# A nanobody along the strands of a cupredoxin-like domain

The starting design is a nanobody that rests its CDR2 and CDR3 loops against the strands of its target, an EfeO-type cupredoxin-like domain-containing protein from Deinococcus.

Target sequence: MKAGLGAGLLGMGLLAGMVGAQANSTSAQSGAAQVQTVQVKLKEWTLGMQTVNIKGTAARFEVENDGQYPHAFKLEGKLGNQNFEIATPVLRAGEKSVLLVKLPAGTYEADCPVGDHEERGMKNTVVFGKK

Starting nanobody: DVQLVESGGGLVQPGGSLRLSCAASGRTVSTLNMGWFRQAPGKEREFVVAILAGGAIFDAVSLEGRFTISRDNAKNTVYLQINSLRPEDTAVYYCASAPASPHIVINKESSYDYWGQGTLVTVSS

Every structure and binding outcome here comes from computational prediction, not measurement. Residues are numbered sequentially along each chain, without an antibody numbering scheme.

In CDR3, binder P102, I104 and I106 form backbone hydrogen bonds with the target strand carrying N83 and E85. In CDR2, binder I57 and D59 do likewise with target K102 and L100. Binder F58 lies against a hydrophobic patch made of target F84, I86, V101 and L103.

Each trial mutates the best design so far, called the parent sequence, and is judged against it. Mutations always refer to the binder.

## CDR3 and the strand around target E85

Q: What do H103S and N107G do together?

A: The modelled interaction gets weaker. Serine still touches target N83 but lacks histidine's packing and hydrogen bond with target E85. Glycine gives up asparagine's contact with target I86 and its hydrogen bond to the backbone of target A87. Either loss could be responsible.

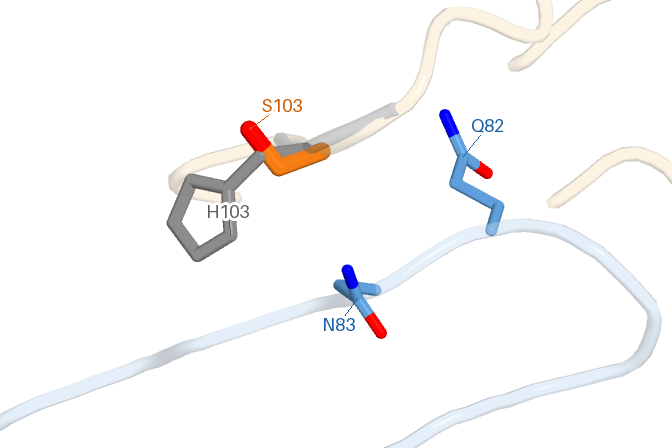
H103S near target Q82 and N83, with the old binder overlaid on the new pose, the old side chain gray, the new one orange and target residues blue. These views use one predicted model apiece and draw its polar contacts as dashes; the text counts only contacts that most of the models share.

Q: How does I106K fare?

A: It is predicted to be strongly deleterious. Isoleucine covers target F84 and I86 while its backbone pairs with target E85. With lysine, the nanobody has no reliable placement, plausibly because a charge is costly to bury against nonpolar side chains.

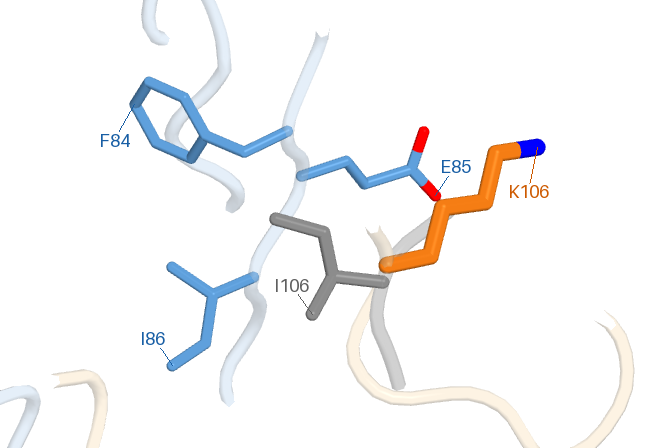
I106K beside target F84, E85 and I86.

Q: What about I106F at the same position?

A: This is also a far poorer predicted binder, and its pose is uncertain. Phenylalanine is nonpolar, so hydrophobicity alone is not enough. The space beside target F84 and I86 may suit a compact, branched side chain better than a broad ring.

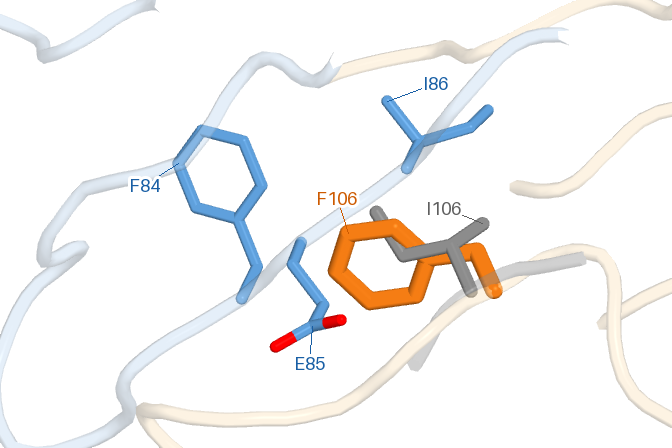
I106F overlaid on the parent's pose, with target F84, E85 and I86.

Q: What follows from P102Q?

A: The mutation is predicted to be neutral and is not kept. Although the pose shifts, glutamine retains proline's hydrogen bonding to target N83. Those bonds involve the backbone, which may explain why the side chain matters little.

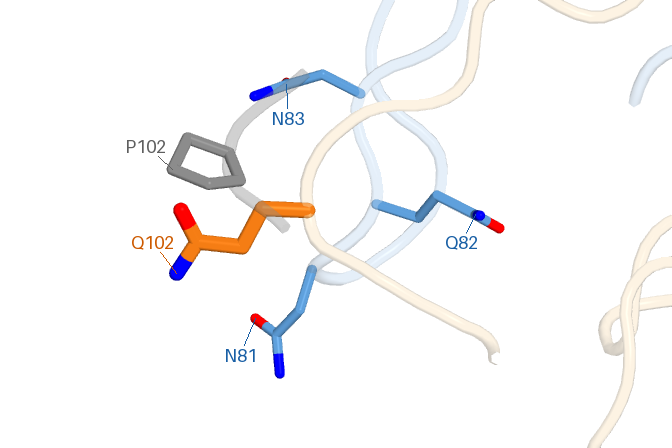
P102Q near target N81, Q82 and N83.

## CDR2 and CDR3 around target F84

Q: How does the interface respond to F58K?

A: The modelled interaction gets much weaker, and no dependable pose emerges. The original ring spans target F84, I86, V101 and L103. Lysine probably cannot replace that flat surface, and it brings a charge to an oily patch.

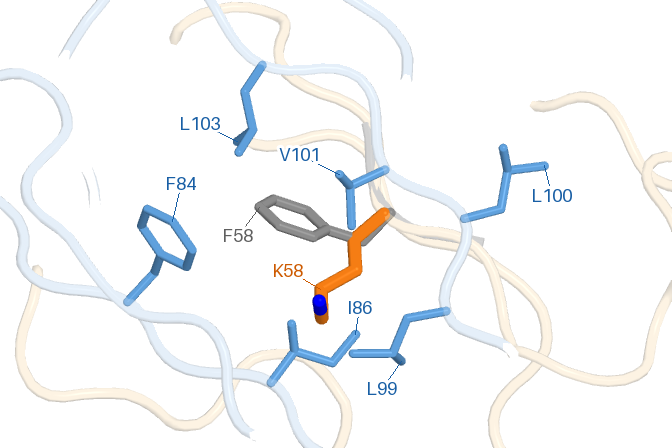
F58K overlaid on the parent's pose, with target F84, I86, V101 and L103.

Q: What happens when H103R accompanies I104H?

A: The pair is predicted to be deleterious. Arginine forms a salt bridge with target E85, replacing histidine's packing and hydrogen bond. Binder position 104 keeps its backbone pairing but stops packing against target Q82 and F84. Elsewhere, binder S101 loses its hydrogen bond to target Q82, while binder I57 gains contact with target K102. The gains apparently fail to cover the losses, though neither mutation can be blamed alone.

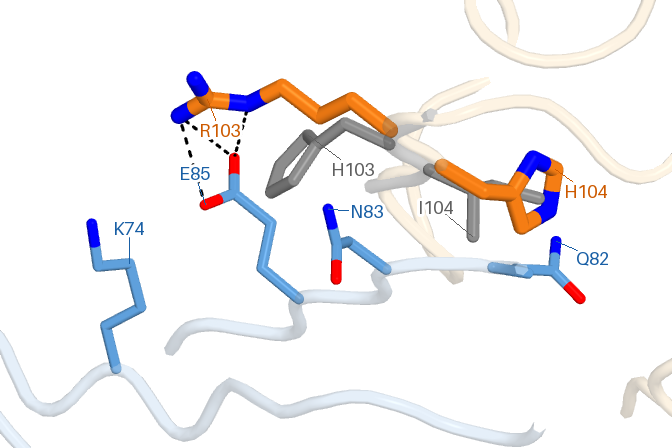
H103R and I104H near target Q82, N83 and E85, with the old binder overlaid on the new pose.

Q: How does the combination of F58Y and I104K compare?

A: It is a much poorer predicted binder. Both original residues touch target F84, and the variant cannot be placed with confidence. Adding a hydroxyl and a charge around that ring may be unfavorable, but their separate effects are unknown.

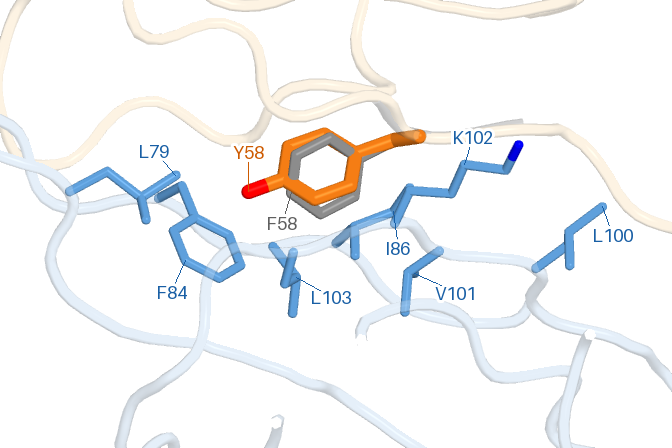
F58Y overlaid on the parent's pose, with target F84, I86, V101 and L103.

Q: What does A56I do in CDR2?

A: It makes the modelled interaction much weaker. Alanine only grazes target L79, K102, L103 and P104. Isoleucine packs against target L79 and P104, but the pose moves: binder I57 and D59 lose their backbone bonds to target K102 and L100, and D59 loses its packing too. The extra bulk seems to lever CDR2 off its partner strand.

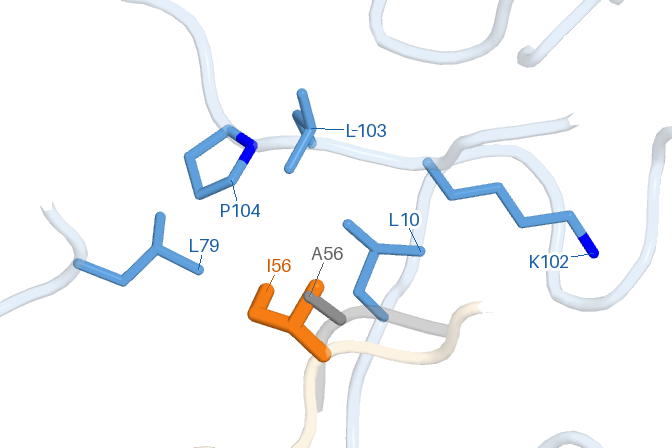
A56I among target L79, K102, L103 and P104.

Q: And D59I, further along that loop?

A: Predicted binding is about the same, so the parent sequence stays. Isoleucine, like aspartate, lies against target L100 and pairs with its backbone. A salt bridge appears between binder E64 and target R60 without an evident overall benefit.

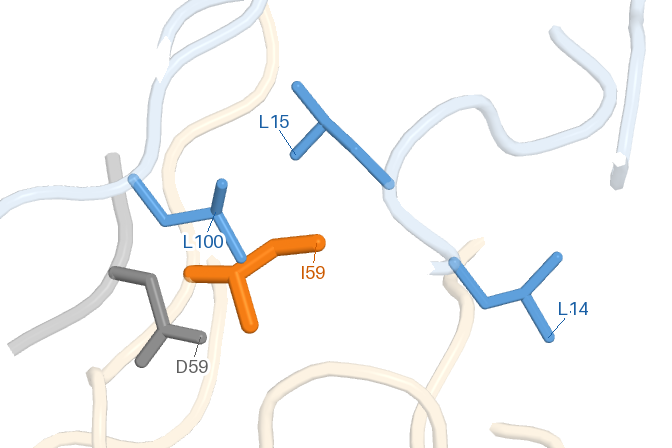
D59I near target L14, L15 and L100.

Q: What is the effect of L52T with I104W?

A: The result is a poorer predicted binder. Threonine settles against target L79, which leucine only brushes. Tryptophan preserves the backbone pairing and contact with target Q82 but no longer packs against target F84, and binder H103 loses its hold on target E85. A disturbed CDR3 fit is a plausible cause, although the mutations are not tested separately.

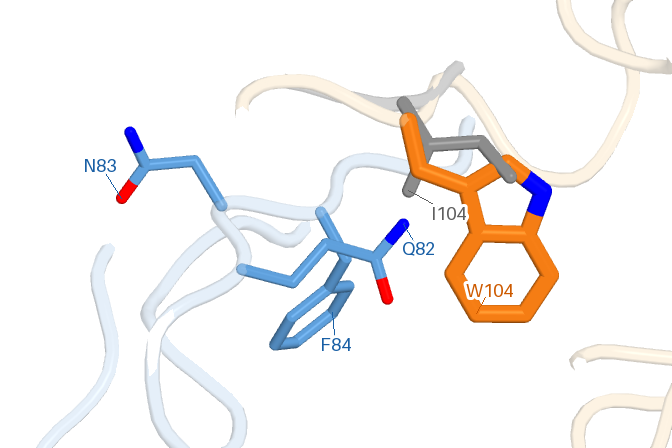
I104W beside target Q82, N83 and F84.

Q: How does V105P affect the complex?

A: It is predicted to be highly deleterious, leaving no trustworthy pose. Valine touches target E85 and sits between binder I104 and I106, which both pair with the target backbone. Proline restricts backbone angles and lacks an amide hydrogen, so it may distort this whole stretch.

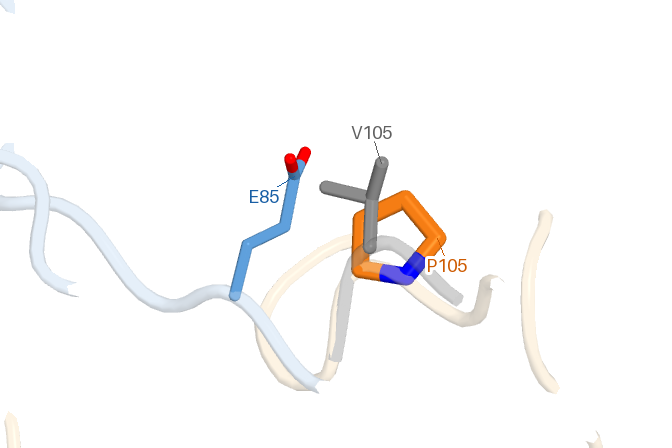
V105P beside target E85.

## The rim near target Q82 and L100

Q: What comes of A100V in CDR3?

A: The modelled interaction gets stronger, and this variant becomes the parent sequence. Alanine scarcely reaches target Q82, whereas valine packs against it in an adjusted pose. The added methyl groups may fill a little unused space.

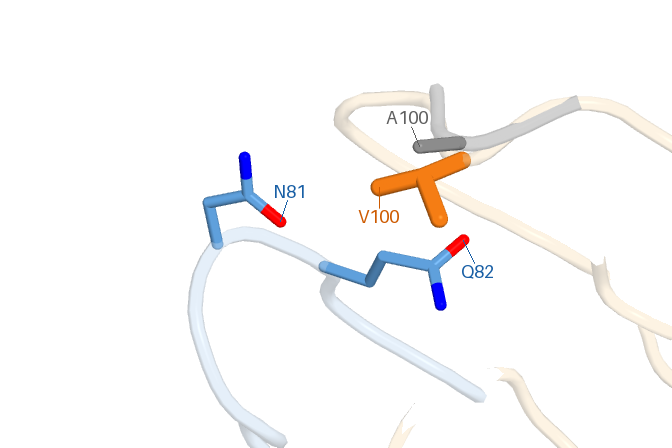
A100V near target N81 and Q82, with the old binder overlaid on the new pose.

Q: Where does V100L take that position?

A: It is predicted to be neutral, and valine stays. Leucine makes only glancing contact with target Q82, while binder I57 gains packing against target K102. These changes may offset each other, or close contact with target Q82 may not be the whole reason valine helps.

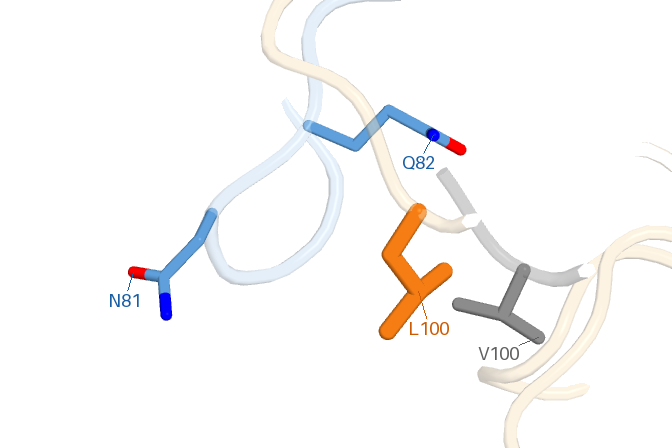
V100L near target N81 and Q82.

Q: What do D59W and P102S do as a pair?

A: They give a better predicted binder, and both join the parent sequence. Aspartate, by this stage, hardly touches target L100. Tryptophan restores the backbone bond there and spreads across target L100, V101 and K102, while binder I57 also packs against target K102. Serine keeps proline's hydrogen bonding to target N83. The broad ring offers a tempting explanation, but the gain belongs to the pair.

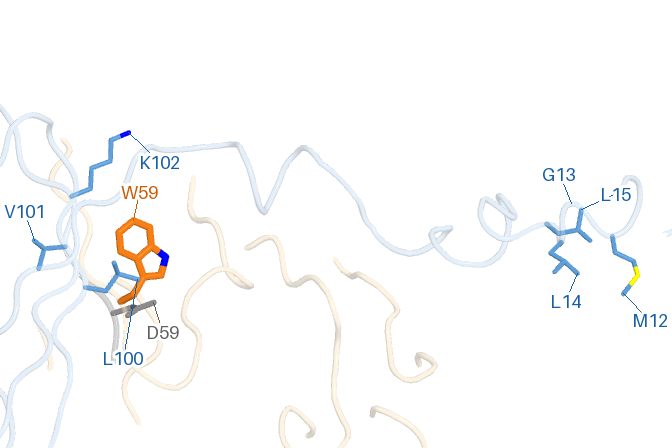
D59W with target L100, V101 and K102, and M12 through L15.

Q: What happens when S102D adds a negative charge?

A: The modelled interaction is essentially unchanged, so serine remains. Hydrogen bonding to target N83 persists, again suggesting a backbone role for this position. Binder V100 gains contact with target N81 as binder I57 loses its packing against target K102.

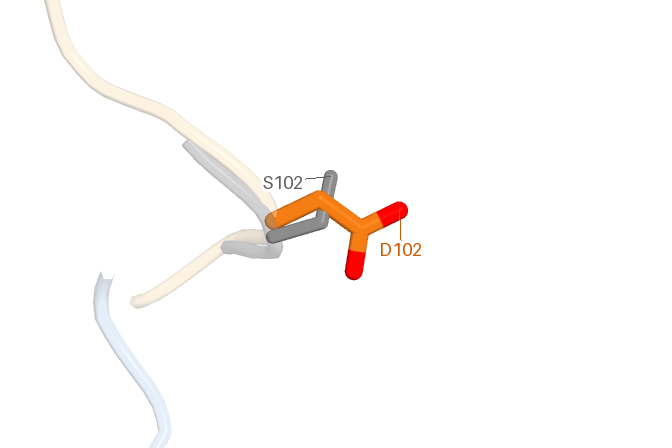
S102D with the old binder overlaid on the new pose and no target residue near enough to draw.

## The surface from target L79 to A87

Q: How does G54L play out in CDR2?

A: It is predicted to be beneficial and enters the parent sequence. Glycine only skims target P104, whereas leucine reaches target L79 in a shifted pose. Bringing the leucines together likely buries more nonpolar surface.

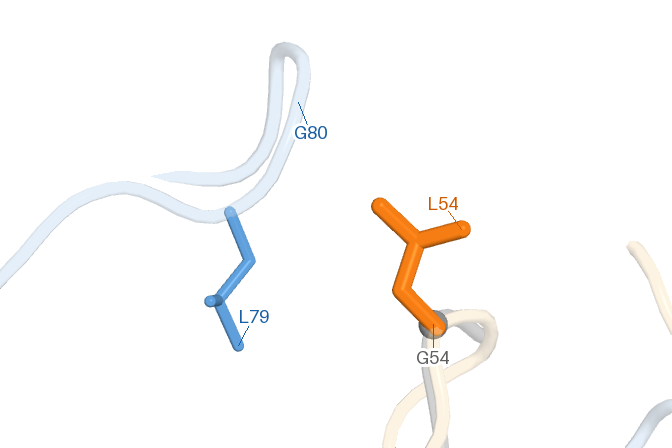
G54L near target L79 and G80, with the old binder overlaid on the new pose.

Q: What does F58I change?

A: The modelled interaction gets far weaker. Isoleucine still meets target I86 and V101 but loses target F84 and L103, and binder E64 stops packing against target R60. The smaller side chain seems unable to span the patch as phenylalanine does.

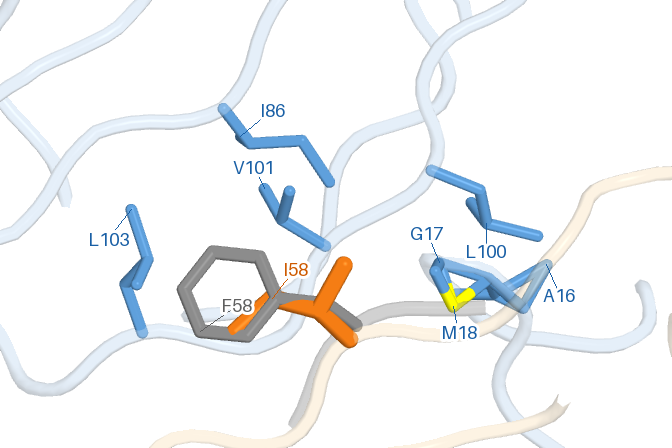
F58I near target I86, L100, V101 and L103.

Q: How does N107W compare with the parent sequence?

A: It is a poorer predicted binder. Tryptophan touches target E85, I86 and A87, plus A3 and G4 near the target's N terminus. However, asparagine's hydrogen bond to the backbone of target A87 disappears, and binder L52 comes away from target F84. Wider contact apparently does not make up for a well-placed polar group.

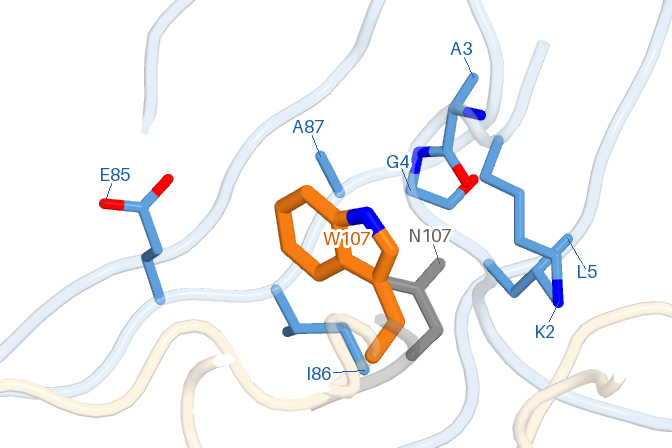
N107W with target A3, G4, E85, I86 and A87.

## The interface as a whole

The best design overall carries G54L, D59W, A100V and P102S. It is a far better predicted binder than the starting nanobody, with a confidently modelled interface.

Final sequence: DVQLVESGGGLVQPGGSLRLSCAASGRTVSTLNMGWFRQAPGKEREFVVAILALGAIFWAVSLEGRFTISRDNAKNTVYLQINSLRPEDTAVYYCASAPVSSHIVINKESSYDYWGQGTLVTVSS

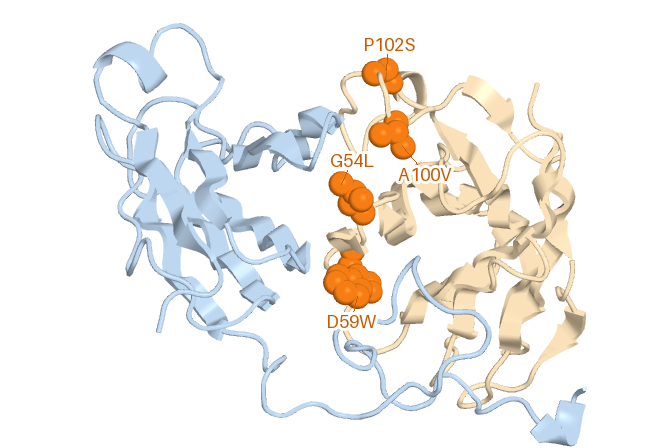
The final complex, with the target pale blue, the binder pale orange and the side chains from G54L, D59W, A100V and P102S as orange spheres.

The predictions favor a binder that pairs its backbone with the target strands at N83 to E85 and L100 to K102, while covering the adjoining hydrophobic patch. Binder F58 supplies the wide ring and I106 the compact, branched fit. Binder H103, I104 and N107 also look worth keeping, for their hydrogen bonds and packing, although most of that evidence comes from paired mutations.

The predicted gains lie around this core: leucine at binder position 54 against target L79, valine or leucine at position 100, and tryptophan at 59 together with serine at 102. Position 102 tolerates varied side chains. Binder V100 has no firm target contact in the final model, so its benefit remains partly unexplained.

The predictions disfavor lysine on the hydrophobic patch, a smaller side chain at binder position 58, a ring at 106, bulk at 56 and proline at 105. They favor added packing at the rim, provided the strand pairing and the fit over target F84 and I86 stay intact.